Substitutions in a nanobody against a Cytophagales (2Fe-2S) ferredoxin

Target ferredoxin: MKHFSRSPECVFYVCCGSKCKKLGGKHLYKQMKGEVKHRHLKRHAQVIKTGCTDRCKMGPIVAVMPRNEWLLQVTEEMAVGLIHEYSKK

Starting nanobody (VHH): EVQLVESGGGLVQPGGSLTLSCAASGFTVSSTLMAWYRQAPGKKRELVAFITKSGITTYMDSVKGRFTISRDNAKNSVYLQMNSLRAEDTAVYYCAAQDYSRGRYSWGQGTLVTVSS

Predicted starting complex, target first:
């Protein structure tokens, strides 16, 4: 059994429900996971796809925890900036 | 009612500085994401900078190191300090707030910044 040494400092939940996928949620999810890997941030940040958040018309949607920030119409540029800034704290 | 009122635009020479202000009403600026966008003639509106509820700031590459977004909770206002201005910064600048209750962003009317000799 793999031992988990600690929880990440932040978690990005990306809506990938069927409506959110049409607005680019799956693409954004993949880009954010790639950014976390590229910056070697897997110990500090985790990107999780979710199903419908009942907010899909405002997609792409990203929820950032534990700060409980729900971000609407998130672009790749916004997401990269978020990952960079949240990983420094 | 959510309202955003920009001010501080004007004519400035290249290399100059300008501070834009955005006065908010109907919500607290610290309660959601606040952003500055700009739209140059004939171009699409583009993100410039944002500040999250928790105070994380992010800048687009074209303005990084020259522009600073800040928030004054006591005045319920957001600012964009613009330094080392270039002709390509000429645009109408819009304050925007994530409007969760309406499921969209709310926008101000814009303030014109012209960078010209």
């Amino acid at each position: 059994m793999k031992h988990f040494s600690r929880s990440p400092e932040c978690v990005f939940y990306v809506c990938c429900g069927s409506k959110c996928k049409k607005l680019g949620g799956k693409h954004l999810y993949k880009q954010m996971k790639g950014e976390v890997k590229h910056r070697h941030l897997k110990r500090h940040a985790q990107v999780i796809k979710t199903g419908c958040t009942d907010r899909c018309k405002m997609g792409p949607i990203v929820a950032v925890m534990p700060r409980n920030e729900w971000l609407l119409q998130v672009t790749e540029e916004m997401a990269v900036g978020l990952i960079h800034e949240y990983s420094k704290k | 009612e959510v309202q955003l009122v920009e001010s501080g635009g004007g004519l400035v020479q290249p290399g100059g500085s300008l501070t834009l202000s955005c006065a908010a009403s109907g919500f607290t600026v610290s309660s959601t994401l606040m952003a500055w966008y700009r739209q140059a003639p004939g171009k699409k509106r583009e993100l410039v900078a944002f500040i999250t509820k928790s105070g994380i700031t992010t800048y687009m590459d074209s303005v990084k190191g020259r522009f600073t977004i800040s928030r004054d909770n006591a005045k319920n206002s957001v600012y964009l300090q613009m330094n080392s201005l270039r002709a390509e910064d000429t645009a109408v600048y819009y304050c925007a707030a994530q409007d969760y209750s309406r499921g969209r962003y709310s926008w101000g009317q814009g303030t014109l910044v012209t960078v010209s000799s």

The nanobody's CDR2 and nearby framework lie against a target helix bearing M78, G81, L82, E85 and Y86, and CDR2 also reaches target R67 and E69. CDR3 meets the target strand W70 to L72 and the loop residue R55. Numbering is sequential along each chain, not by an antibody scheme.

All structures and binding outcomes here come from computation, not experiment. Each variant makes substitutions in the template, the best nanobody so far, which at first is the starting design.

What does S101E in CDR3 do?

Result: Predicted affinity is about the same, and the template stays. Serine has no steady target contact, whereas glutamate forms a salt bridge and a backbone hydrogen bond with target R55. The backbone of binder Y100 also bonds to that arginine, yet these additions bring no clear benefit.

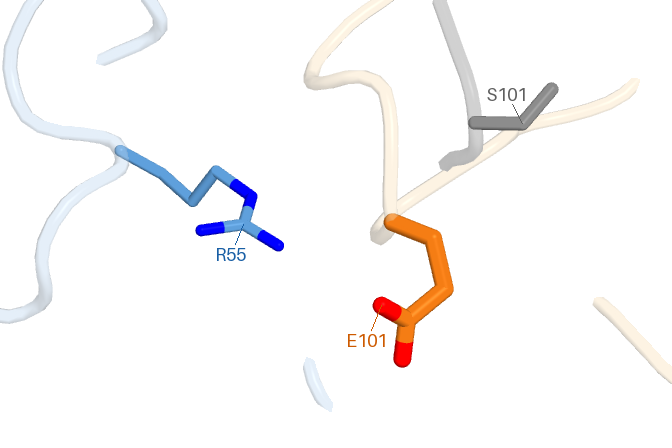
S101E beside target R55, with the old side chain gray, the new one orange and the target blue. Throughout, dashed lines are the polar contacts of just the one model drawn; a bond that most other predictions lack is treated as absent in the text.

How does K53Q + Q98W, spanning CDR2 and CDR3, fare?

Result: The variant is predicted to bind much more weakly. In the template, K53 touches target E69 and bonds to it through its backbone, while Q98 hydrogen-bonds to the backbone of target W70 and L72. Tryptophan cannot reproduce glutamine's amide bonding, a possible cause, but the variant has no reliable pose to inspect.

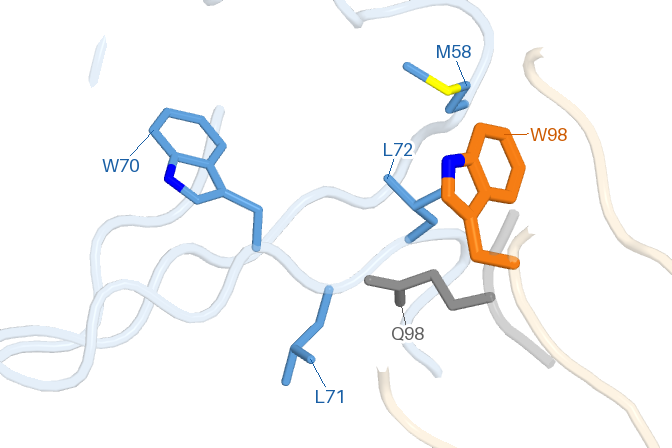
Q98W laid onto the template's pose, with target M58, W70, L71 and L72.

What follows from R104H + Y105P in CDR3?

Result: Predicted affinity decreases. Binder R104 only grazes target L72, but Y105 rests on it and bonds to its backbone. Proline removes the aromatic ring and constrains the loop, which may matter, though the new contacts are uncertain and neither substitution is isolated.

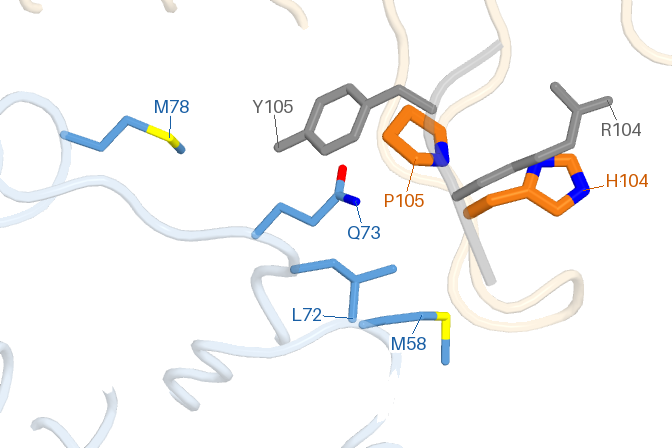
R104H + Y105P near target M58, L72, Q73 and M78.

How does K53G + Y100P, in CDR2 and CDR3, compare with the template?

Result: It is predicted to bind more weakly. The substitutions remove the lysine lying against target E69 and a tyrosine that bonds to target R55 and contacts W70 and L72. Lost packing or altered loop shape could be responsible, but the complex cannot be modelled with confidence.

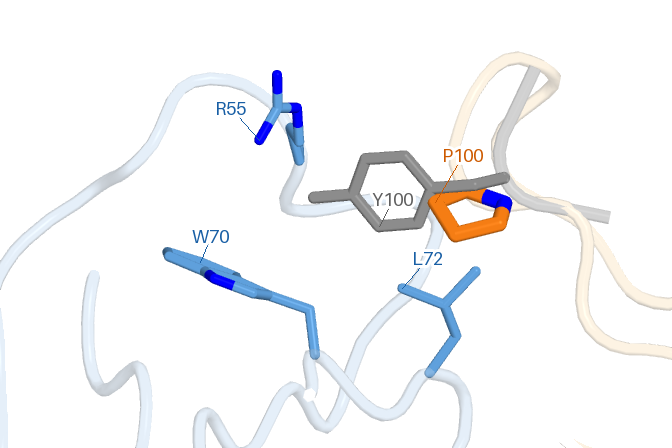
Y100P with target R55, W70 and L72.

What happens with I56M in CDR2 and Q98Y in CDR3?

Result: Predicted affinity decreases sharply for I56M + Q98Y, and its placement is unresolved. Binder I56 normally lies against target E85 and Y86, and Q98 against target L71 and L72. An aromatic ring may fit poorly along that strand, although methionine could share the blame.

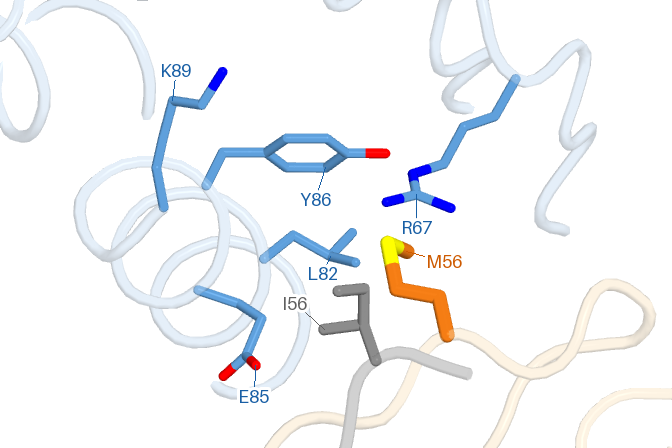
I56M among target R67, L82, E85, Y86 and K89.

What is the effect of T57Y + Y105K, in CDR2 and CDR3?

Result: Weaker binding is predicted, with no dependable pose. Binder T57 merely brushes target E85, whereas Y105 sits against target L72. A charged lysine may be a poor partner for that leucine, but the added bulk at position 57 could also count.

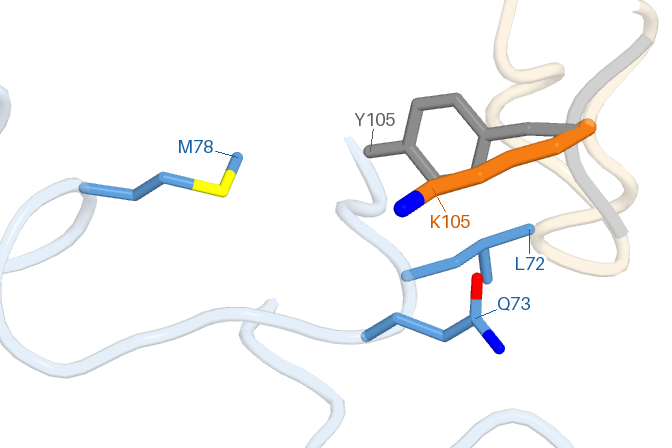
Y105K laid onto the template's pose, with target L72, Q73 and M78.

What does Q98W do alone?

Result: Predicted affinity decreases, though less than with K53Q alongside. The new contacts are uncertain, but this substitution is enough to do harm. Glutamine's slim amide probably suits the exposed backbone of target W70 and L72 better than a bulky indole does.

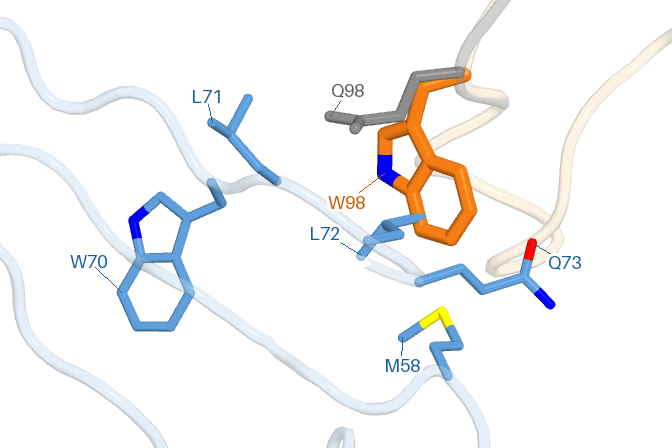
Q98W laid onto the template's pose, with target M58, W70, L71, L72 and Q73.

How does exchanging one aromatic residue for another, Y105W, turn out?

Result: The variant is predicted to bind more weakly and cannot be placed reliably. Tryptophan is larger and lacks the hydroxyl of the tyrosine that bonds to the target L72 backbone. Aromatic character alone seems insufficient here.

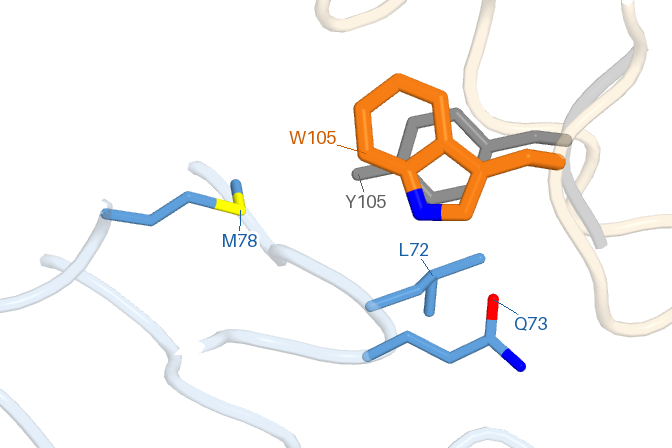
Y105W beside target L72, Q73 and M78.

What comes of F50L + Q98V, in CDR2 and CDR3?

Result: Much weaker binding is predicted, with no trustworthy pose. Binder F50 covers the hydrophobic target residues M78 and L82. Leucine offers less surface there, and valine's side chain cannot hydrogen-bond to the target strand as Q98 does, so either loss may contribute.

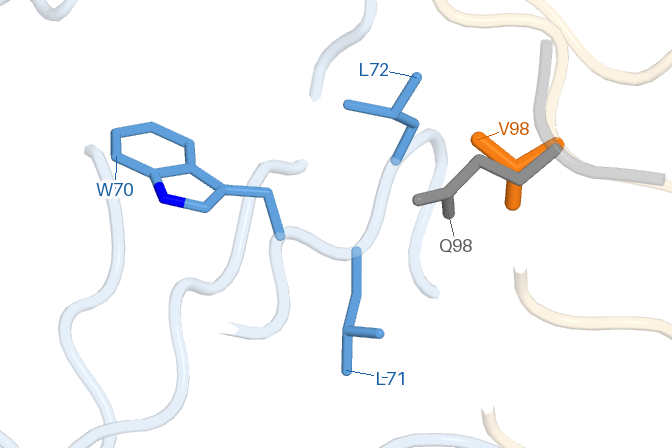
Q98V with target W70, L71 and L72.

Does I56T in CDR2 change the prediction?

Result: Predicted affinity holds about level, so the template is unchanged. Threonine is branched like isoleucine and keeps the contacts with target E85 and Y86. The backbone bond from binder K53 to target E69 disappears without evident cost.

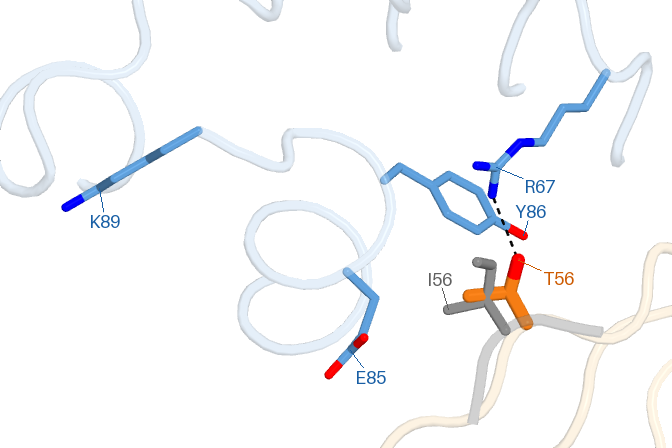
I56T with target R67, E85, Y86 and K89.

What about I56V at the same position?

Result: The variant is predicted to bind about as tightly as the template and is not kept. Valine also lies against target E85 and Y86, suggesting that a smaller branched side chain suffices, polar or not.

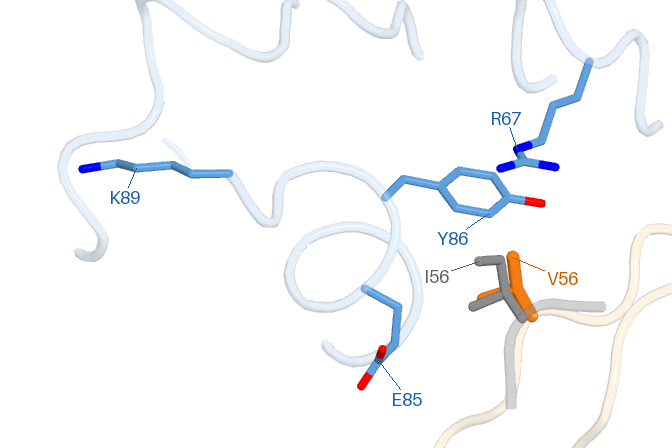
I56V with target R67, E85, Y86 and K89.

How does T52Q in CDR2 fare?

Result: Predicted affinity is essentially unchanged, and T52 stays. Threonine only skims target E69, L82 and Y86, while the longer glutamine reaches against E69 and Y86 and hydrogen-bonds to the latter. The added contacts do not explain the flat outcome.

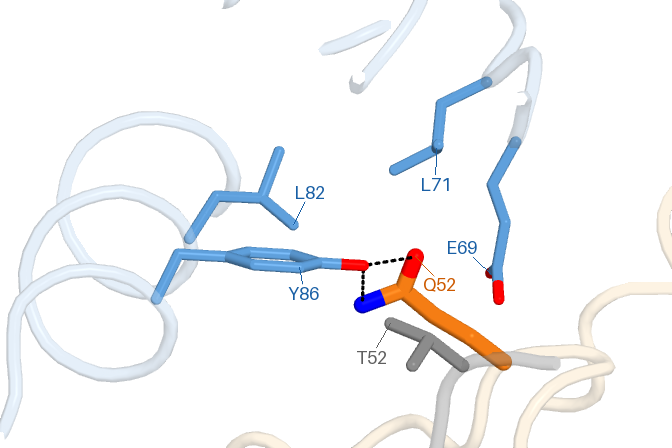
T52Q among target E69, L71, L82 and Y86.

What does T58V in CDR2 do?

Result: Predicted affinity increases, and this variant becomes the template. Threonine rests on target G81, while valine also contacts target L82 and E85. Replacing a hydroxyl with a methyl keeps the shape and probably suits the largely nonpolar surface around that helical glycine.

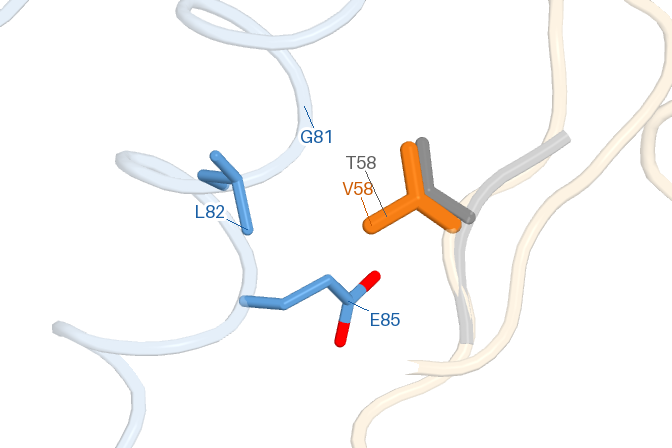
T58V against target G81, L82 and E85.

How does K53S + V58S in CDR2 compare with this template?

Result: It is predicted to bind more weakly. Binder S58 touches only target G81, and framework M60 loses contact with target E77. At binder position 53, a side-chain bond to target E69 replaces the backbone bond. Reduced helix packing is a plausible cause, though the substitutions are not separated.

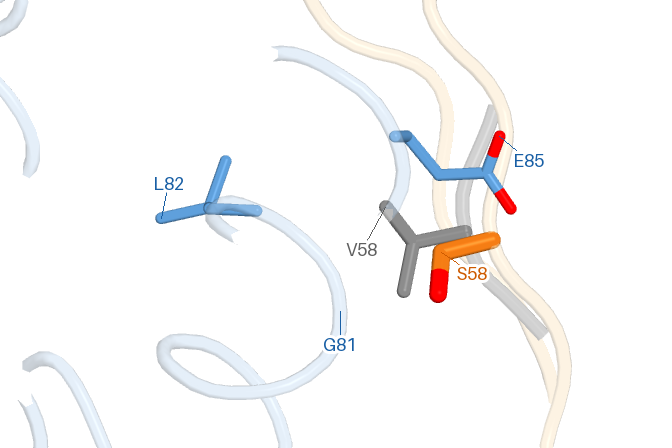
V58S against target G81, L82 and E85.

What happens with I56T + G103A, in CDR2 and CDR3?

Result: The variant is predicted to bind more tightly, and both substitutions enter the template. Binder T56 keeps target E85 and Y86 but lets go of R67. A103 lightly touches target R55, in addition to the M58 and L72 that glycine brushes.

Binder T52 now meets target E69 and Y100 bonds to the target T53 backbone, while binder Q98 and Y105 lose their bonds to target W70 and L72, respectively. I56T alone is neutral in the starting design, which hints at a role for alanine, but the templates differ.

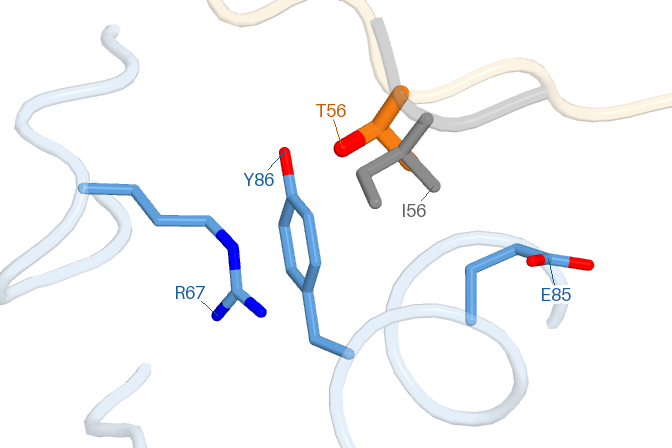
I56T with target R67, E85 and Y86.

What is the effect of Y100F in CDR3?

Result: Predicted affinity decreases. Phenylalanine still lies on target W70 and L72, but loses tyrosine's bond to the target T53 backbone and its contacts with target R55. Binder S101 also releases that arginine. Although binder Q98 and Y105 regain their strand bonds, the hydroxyl seems to matter more, perhaps by positioning CDR3 against the target loop.

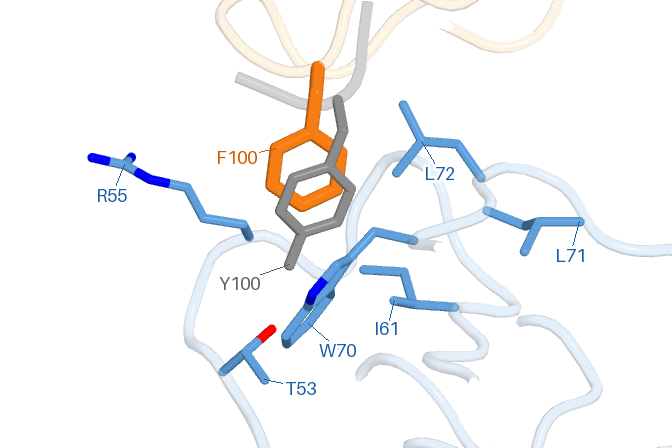
Y100F among target T53, R55, I61, W70, L71 and L72.

How does T57G + S101E, in CDR2 and CDR3, turn out?

Result: Tighter binding is predicted, and the pair joins the template. Direct contacts hardly change: binder position 57 still grazes target E85, and position 101 keeps its backbone bond to target R55.

Elsewhere, binder T52 and S54 gain hydrogen bonds to target Y86, and K53 bonds to the target N68 backbone. Binder Y100 loses its bond to target T53, and Y105 its contact with target Q73. Glycine may let CDR2 settle differently, and glutamate may complement the arginine's charge, but neither is tested alone on this template.

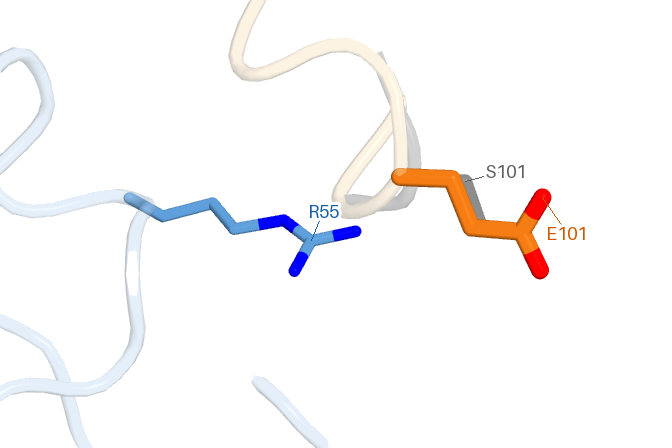
S101E beside target R55.

What does Q98P in CDR3 do?

Result: Predicted affinity decreases greatly. Glutamine lies against target L72 and bonds to its backbone, whereas proline only skims target M58 and Q73. The nanobody shifts, losing CDR2 bonds to target N68 and Y86, and new contacts with target M58, E77 and E85 do not compensate. Q98 appears to help anchor the whole pose.

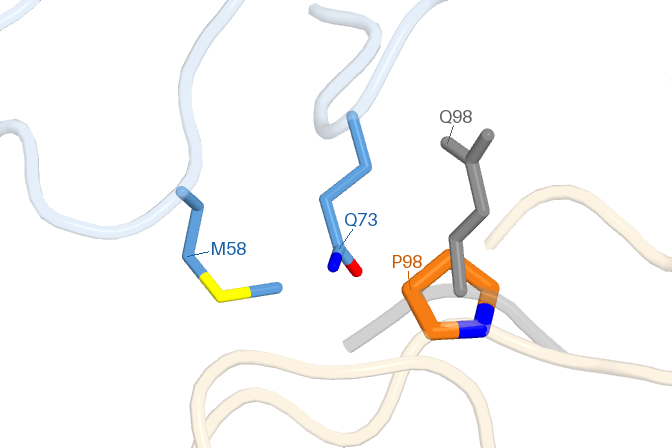
Q98P near target M58 and Q73, with the template laid onto the new pose.

The best design carries I56T + T57G + T58V + S101E + G103A. It has a confidently modelled interface and is predicted to bind much more tightly than the starting nanobody.

Its sequence: EVQLVESGGGLVQPGGSLTLSCAASGFTVSSTLMAWYRQAPGKKRELVAFITKSGTGVYMDSVKGRFTISRDNAKNSVYLQMNSLRAEDTAVYYCAAQDYERARYSWGQGTLVTVSS

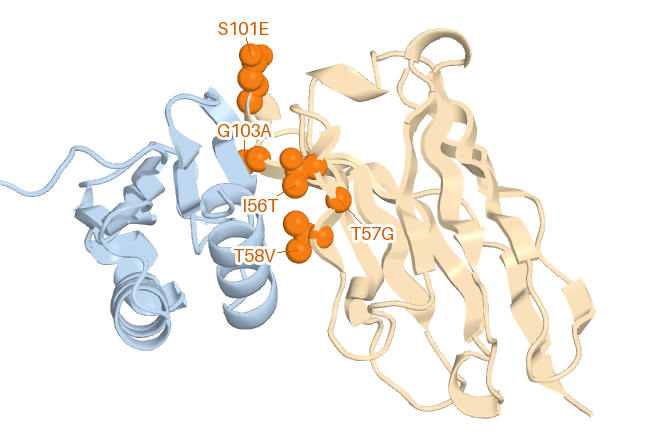
The whole final complex, with the target pale blue, the binder pale orange and side chains that differ from the start as orange spheres.

Along the target strand, the predictions favor glutamine at binder position 98, bonding to the target L72 backbone, and tyrosine at 100, lying against target R55, I61, W70 and L72. They also favor keeping binder Y105, although its contacts vary between templates.

On the target helix, they favor nonpolar valine at binder position 58 over target G81, with binder L47 and F50 retained on the hydrophobic patch around target M78. Binder position 56 accepts isoleucine, valine or threonine, and small polar residues at 52 and 54 supply hydrogen bonds to target E69 and Y86. Binder G57 and E101 are supported as a pair, and A103 alongside T56.

The predictions argue against replacing binder Q98, removing the Y100 hydroxyl or putting proline at CDR3 contact positions. An extra hydrogen bond or salt bridge does not by itself ensure higher predicted affinity.